# A minibinder at the helix and strand surface of an Aquimarina oxidase family protein

The target is a pyridoxamine 5'-phosphate oxidase family protein from Aquimarina, possibly a single domain of it. The site comprises its N-terminal helix and the neighbouring strands and loops. The structures and binding outcomes described here are computed predictions, and none comes from an experiment.

Target sequence: MPKKLLVKLFNELNTGIKTPKHPYRYACLASVSEQIPIQRMVVVRNINDNSITIYTDSRTKKVTDFIKNTNASLLFYNYEQMKQIQLKGSISVETNVNSELWDTISEKAQRDYTTNLAPGTEINHPKDVAYQKEYIHFCKLTFTFSKIDYLEIKRPNHIRASFRLENNVWDGNFIVP

Starting minibinder, 63 residues: MRRRYDPDDPEDRAIYRVYARFFLRRMFGSPDLEGFDEEELRAAAALFLDYAERHGLLDALER

Predicted complex (target, then binder):
């Protein structure tokens, strides 16, 4: 029984993450900063097996925090289908990204990683931002998850399930919503 | 890139069921197809083929 749900869940994640404007293109990424939980929305770039790729700027606080504490969770919500998917795992940080990956990034998007001042820096006007193509702050985060919490709100019975990756295979149970 | 399998074609069914078994073995440790419908098996096959492509395993499958 839980096997069918997990196959469906992985198919939906894989399809949605690769579909522009799908709710699963965006997720809430939770991190820990000195025992304090911090969250922000991120764009989900790819999923491969139990690993998810996120791009960010190496100068952001989340990168510093993940270097110190790799624990993370990623929360997806599809309001049209009333589905919530929580993934739990860890982040690895890659600041020395090879040119092959960088070259797959659109020129428009590449610009975002070349600003002369870090994200969050106060400026007087948006046009004051300078871009310096030789100074690339592109950072790749790889989120590897081993626990899944699934919730689907529906009548007459909501569906909630918990899955765990143990000994390189997934196991899971329905649980009380 | 993804080939579209027709569940009404016996040859296509045989092919994607092989790939679904690989996926289920990798995911759950068992290639058992019991209880899955054809739409679910095609989804499992697609997930396996995506994995195989990313890990350079497609040439081995052609043998």
């Amino acid at each position: 029984m839980p096997k069918k749900l997990l196959v469906k869940l992985f198919n939906e994640l894989n399809t949605g993450i690769k579909t522009p404007k799908h709710p699963y293109r965006y997720a809430c990424l939770a991190s820990v900063s000195e025992q304090i939980p911090i969250q922000r929305m991120v764009v989900v770039r790819n999923i491969n097996d139990n690993s998810i790729t996120i791009y960010t700027d190496s100068r952001t606080k989340k990168v510093t925090d993940f270097i110190k504490n790799t624990n993370a969770s990623l929360l997806f919500y599809n309001y049209e289908q009333m589905k919530q998917i929580q993934l739990k795992g860890s982040i690895s940080v890659e600041t020395n990204v090879n040119s092959e990956l960088w070259d797959t990034i659109s020129e428009k998007a590449q610009r975002d990683y070349t600003t002369n001042l870090a994200p969050g820096t106060e400026i007087n006007h948006p046009k004051d931002v300078a871009y310096q193509k030789e100074y690339i702050h592109f950072c790749k985060l790889t989120f590897t998850f081993s626990k899944i919490d699934y919730l689907e709100i529906k009548r007459p019975n909501h569906i909630r399930a918990s899955f765990r990756l143990e000994n390189n295979v997934w196991d899971g149970n329905f649980i009380v919503p | 890139m993804r080939r579209r399998y027709d569940p009404d074609d016996p040859e296509d069914r045989a092919i994607y069921r092989v790939y679904a078994r690989f996926f289920l073995r990798r995911m759950f440790g068992s290639p058992d197809l019991e209880g899955f419908d054809e739409e679910e098996l095609r989804a499992a096959a697609a997930l396996f083929l995506d994995y195989a492509e990313r890990h350079g395993l497609l040439d081995a499958l052609e043998r």

The binder presents two helices and the loop between them. On helix 1, M27 and F28 cover a hydrophobic patch formed by target L6, V7, F10 and W170, while R26 pairs with target D49. Binder F36 reaches from the loop to the start of the target helix. On helix 2, E40 and D50 form salt bridges with target K4 and K18 respectively, and binder L47 lies between them.

Each candidate is made by swapping residues in the reference, the best design so far, and is compared with it. Swaps always refer to binder positions.

## The hydrophobic patch and the middle of the target helix

Predicted affinity for the F28→W/R54→Q candidate goes up. The larger ring at position 28 keeps the contacts with target K3, L6 and V7, and trades target W170 for M1. At position 54, arginine holds a positive charge near target K18; glutamine removes that charge and still rests against target N48. Either the broader aromatic surface or relief from repulsion could account for the gain. Both swaps enter the reference.

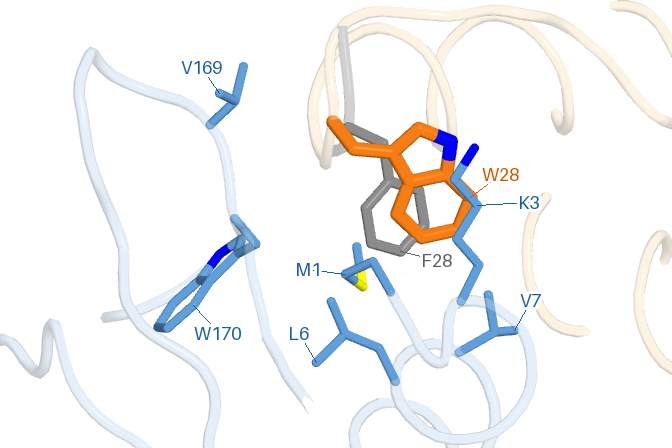
F28→W among target M1, K3, L6, V7 and W170, with the old side chain gray, the new one orange and target residues blue. Only one of the repeated predictions is pictured each time, with dashes for its possible hydrogen bonds; the text goes by what most predictions agree on, which may be fewer bonds.

The D37→S/L47→N candidate seemingly has a higher affinity than the reference, as modelled. Loop position 37 makes no lasting contact with the target in either form. Leucine at 47 lies against target F10, N11 and N14, two of which are polar. Asparagine still touches F10 and N11, and adds hydrogen bonds to the target's N11 and N14 side chains and to its backbone at V7 and N11.

An amide both donates and accepts hydrogen bonds, which plausibly suits this surface, although its effect is not isolated. Elsewhere, binder F23 now meets target V7, and binder Q54 bonds to the backbone of target I47. Both swaps are carried forward.

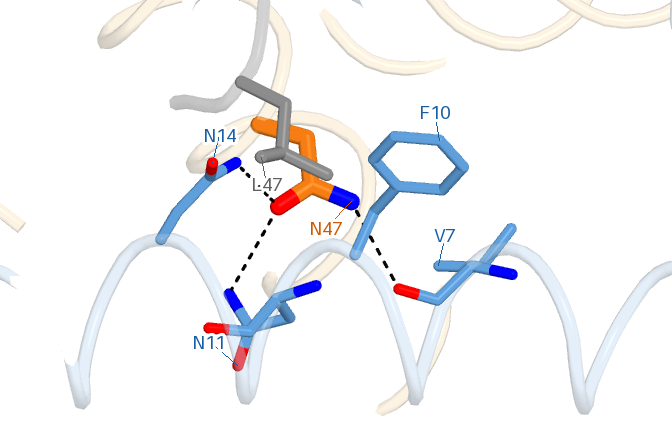
L47→N beside target V7, F10, N11 and N14.

## The flank of helix 1

The V18→R/R25→K pair boosts predicted affinity for the target. Neither position is in steady contact with the target before or after, so the contacts do not explain the gain. This candidate becomes the reference.

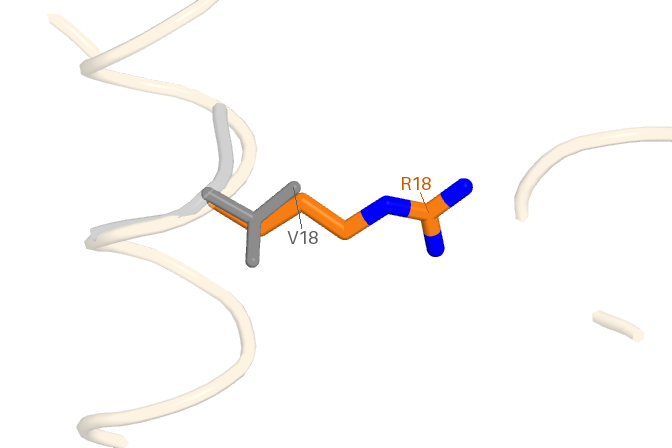
V18→R, with no target residue near enough to be drawn.

## Helix 2 and the connecting loop

With N47→A/Q54→R introduced, the binder's computed affinity falls sharply, and no reliable bound arrangement emerges. Alanine cannot make the side-chain hydrogen bonds of binder N47. In the reference, binder Q54 bonds to target N46 as well as the I47 backbone, and arginine would return a positive charge to the vicinity of target K18. Either change may contribute, and the reference stands.

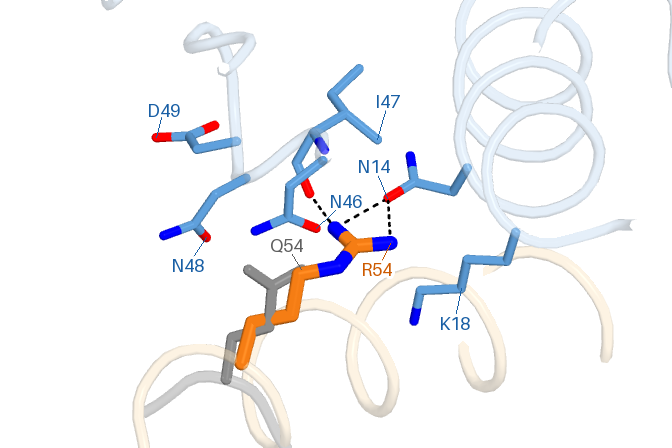
Q54→R near target K18, N46, I47 and N48.

For F36→L/Q54→N, predicted binding goes far down. The binder cannot be placed with confidence, so only the old contacts offer clues. Binder F36 lies against target K3 and K4, whose long aliphatic stems may suit a flat ring better than a branched leucine. Asparagine keeps the amide at 54 but is one methylene shorter, perhaps too short to reach target N46 and I47. Neither swap is kept.

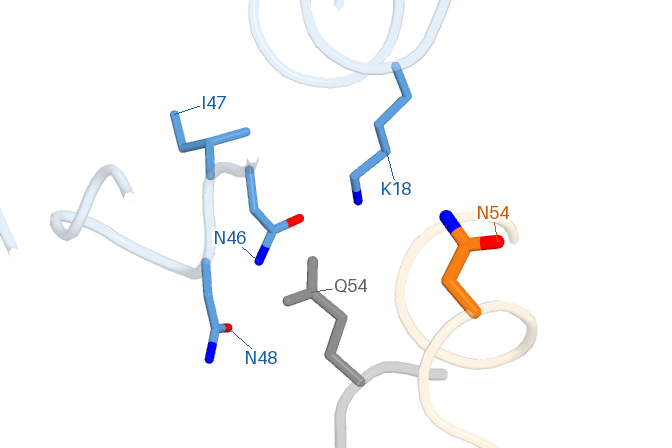
Q54→N laid onto the earlier design's pose, with target K18, N46, I47 and N48.

Predicted affinity for the E40→D/A44→L candidate drops steeply. The shorter acid leaves target K4 for a salt bridge with target K8 and a backbone hydrogen bond with N11. Leucine at 44 only grazes target V7 and N11, much as alanine grazes V7.

The changes spread: binder F36, N47 and Y51 gain packing contacts, but target V7 loses its contact with binder F23 and its hydrogen bond with N47, and binder A43 loses its backbone bond to target N11. This suggests a shifted fit that the new salt bridge does not repay. The reference is unchanged.

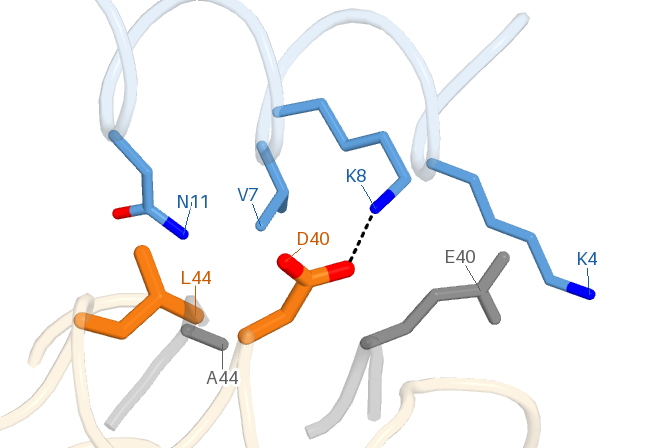
E40→D/A44→L alongside target K4, V7, K8 and N11.

The modelled affinity of the E40→T/Y51→R candidate appears far lower than that of the reference. No dependable complex is obtained. Threonine is short and neutral, so it cannot preserve the salt bridge to target K4. Binder Y51 only brushes target N48 and D49, which makes the missing acid the readier explanation, though a cost from arginine cannot be excluded. The candidate is set aside.

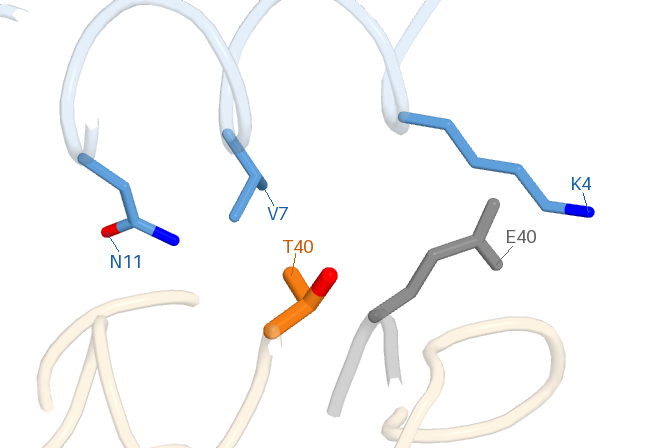
E40→T with target K4, V7 and N11.

## The paired faces of the two helices

The W28→F/N47→L pair compromises predicted affinity. Both swaps restore starting residues. Phenylalanine regains target W170 and gives up M1, while leucine touches target F10, N11 and N14 without hydrogen bonding. The backbone bond from binder A43 to target N11 also disappears. The result supports W28 and N47 as a pair without dividing the credit, and both stay.

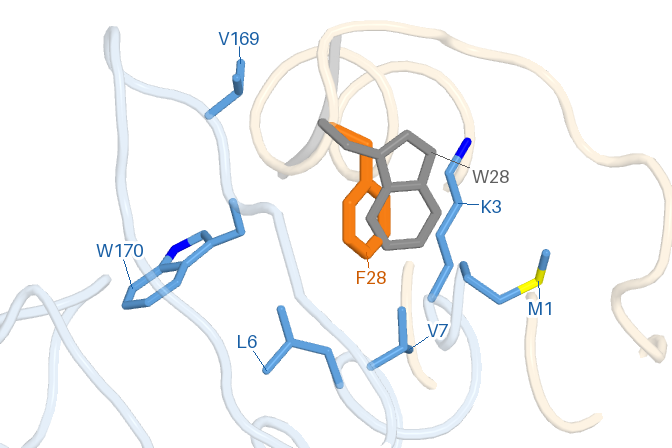
W28→F among target M1, K3, L6, V7 and W170.

With R26→N/N47→T in place, expected affinity falls a long way, and the binding geometry becomes uncertain. Asparagine at 26 has no charge to pair with target D49. Threonine at 47 is polar, but its single hydroxyl on a short, branched side chain is unlikely to reproduce the amide's bonds to target V7, N11 and N14. Neither swap is adopted.

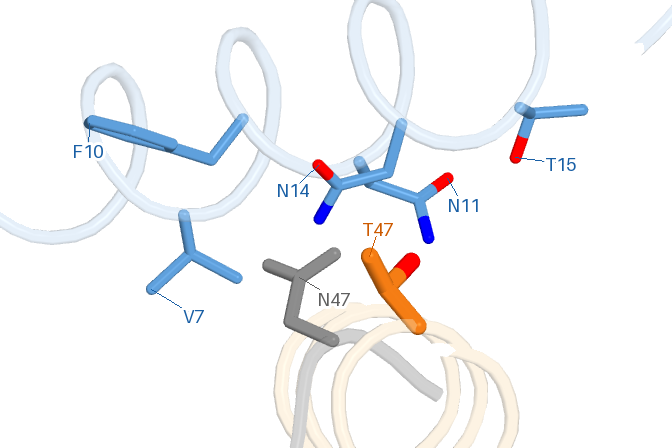
N47→T laid onto the earlier design's pose, with target V7, F10, N11 and N14.

In the case of A43→S/A46→Y, computed binding goes down substantially. Serine still touches target N11 but lacks the backbone hydrogen bond seen with alanine. Tyrosine, despite its bulk, only skims N11, as its predecessor does. Further along, binder Q54 loses its bond to the target I47 backbone. Helix 2 may sit less well or, having lost two helix-favoring alanines, be less stable. The reference keeps both alanines.

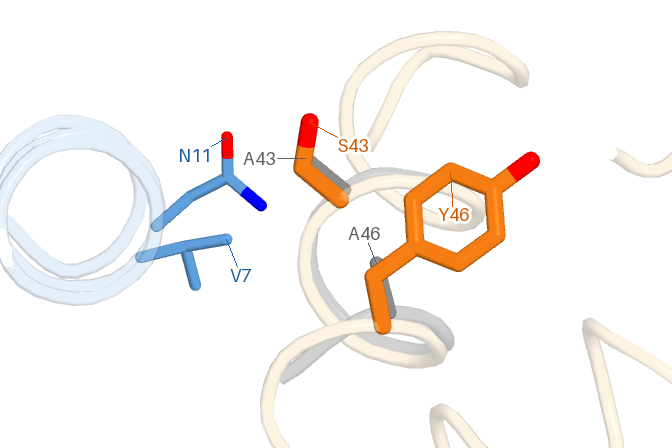
A43→S/A46→Y next to target V7 and N11.

Predicted affinity for the R26→N/E40→Q candidate goes down heavily, with no trustworthy placement of the binder. Neutral amides replace the charged partners of target D49 and K4. Glutamine is nearly the same size as glutamate, so any cost at position 40 probably concerns charge, whereas position 26 loses both charge and reach. The charged residues remain in the reference.

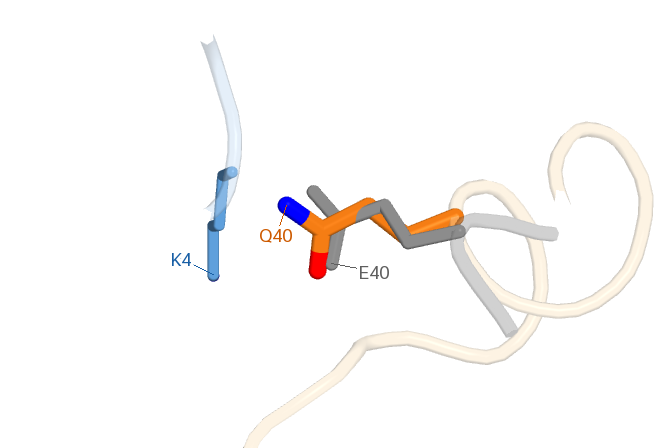
E40→Q laid onto the earlier design's pose, beside target K4.

The W28→M/A44→V candidate seems, by prediction, to bind much more weakly than the reference. Methionine retains target M1, K3 and L6 but lets go of V7, which valine at 44 now touches more firmly than alanine does. Binder M27 stops packing against target W170, and the hydrogen bonds from binder A43 to target N11 and from binder N47 to the target V7 backbone are lost. A flexible chain may fill the patch less well than a rigid ring, or valine may nudge helix 2 aside. Both swaps are dropped.

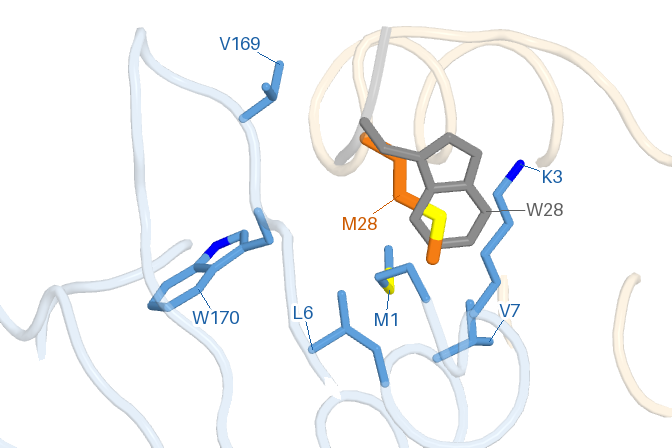
W28→M among target M1, K3, L6, V7 and W170.

## The centre of helix 1 and its surroundings

The F23→W/R26→K pair raises modelled affinity for the target. Phenylalanine at 23 touches only target V7, whereas tryptophan spans V7 and F10. Lysine preserves the salt bridge with target D49. Binder Y51 also settles against D49, while binder M27 loses contact with target L6. Wider coverage of the hydrophobic patch is a plausible cause, though lysine may share in the gain. The candidate becomes the reference.

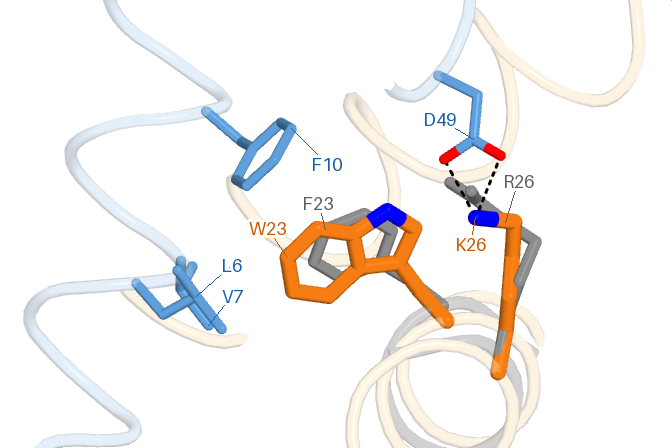
F23→W/R26→K with target L6, V7, F10 and D49.

With L24→M/F36→A introduced, predicted affinity falls steeply, and no well-defined complex results. Binder L24 makes only glancing contact with target V7, so its role is hard to read from the interface. Alanine at 36 removes the ring that lies against target K3 and K4. Together with the earlier leucine swap, this suggests that the ring matters, although each test includes a second change. The reference stands.

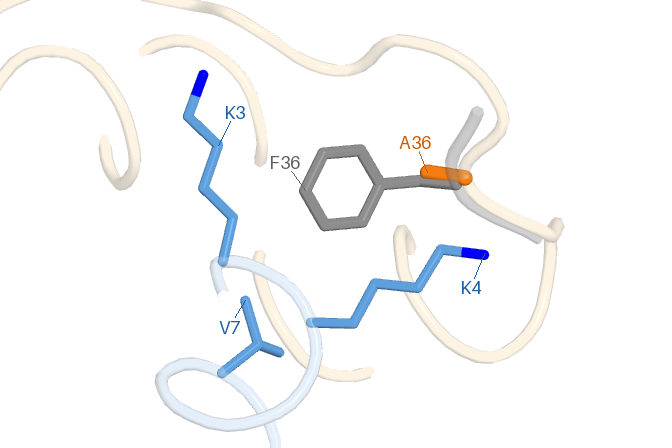
F36→A laid onto the earlier design's pose, with target K3, K4 and V7.

For K26→R/A45→G, expected binding goes down. Arginine pairs with target D49 just as lysine does, and position 45 has no persistent target contact in either form, so the contacts leave the decline unexplained. Glycine often destabilizes a helix, but a preference for lysine at 26 is also possible. Neither swap is retained.

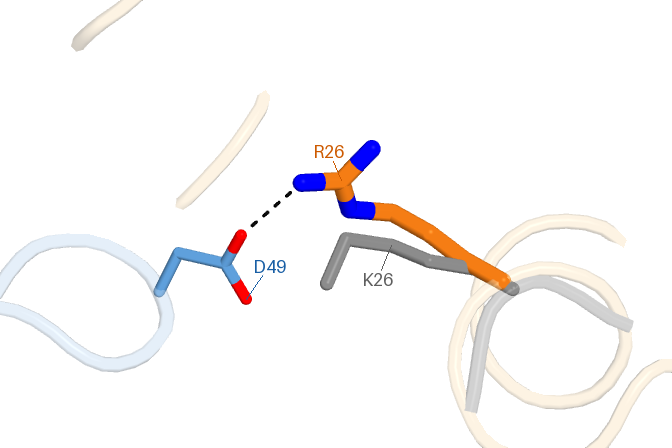
K26→R opposite target D49.

Predicted affinity for the M27→F/Q54→R candidate goes far down, and the binder's position is unresolved. In the reference, binder M27 fits against target F10 and W170, and its backbone hydrogen bonds to that of W170. A rigid phenyl ring may not fit where methionine can bend. Arginine at 54 again risks repulsion from target K18, although the starting design docks with that residue present. The reference is unchanged.

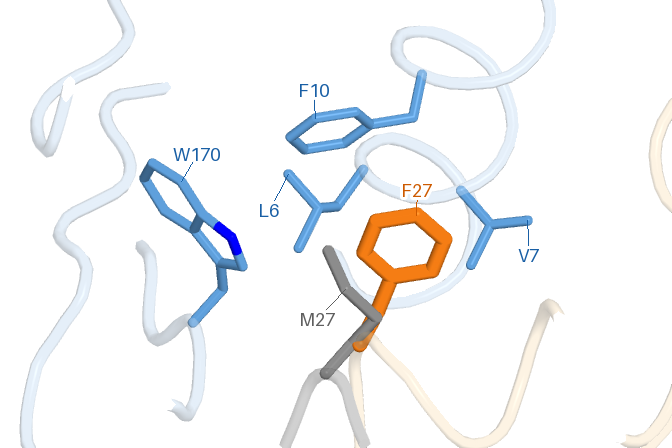
M27→F among target L6, V7, F10 and W170.

## The interface as a whole

The best design is the one produced by F23→W/R26→K, and its predicted binding is far better than that of the start, with a confidently modelled interface. In all, it carries V18→R/F23→W/R25→K/R26→K/F28→W/D37→S/L47→N/R54→Q.

Final sequence: MRRRYDPDDPEDRAIYRRYARFWLKKMWGSPDLEGFSEEELRAAAANFLDYAEQHGLLDALER

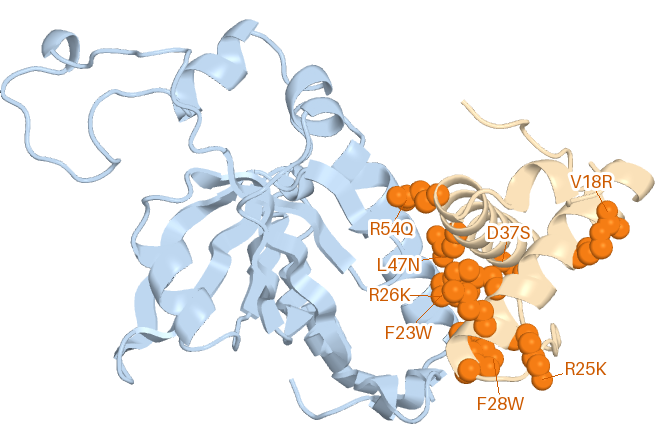
The final complex, with the target pale blue, the binder pale orange and side chains that differ from the start as orange spheres.

Because every candidate combines two swaps, preferences at single positions remain inferences. Over the target's hydrophobic patch, the predictions favor broad aromatic rings at binder positions 23 and 28, with a flexible methionine at 27 against target F10 and W170. In the loop, they favor phenylalanine at 36 against target K3 and K4.

Where the target turns polar, they favor neutral amides of suitable length: binder N47 for the helix around target N11 and N14, and binder Q54 for the strand at target N46 and I47. Complementary charges surround these contacts, with lysine or arginine at 26 for target D49 and glutamate at 40 for target K4. Binder D50 pairs with target K18 but is never varied.

The predictions argue against neutralizing positions 26 and 40, shortening the side chains at 40 and 54, replacing the rings at 28 and 36 with smaller groups, or placing a positive charge near target K18. They also favor leaving binder positions 43 to 46 as alanines, which probably keep helix 2 stable and close to the target.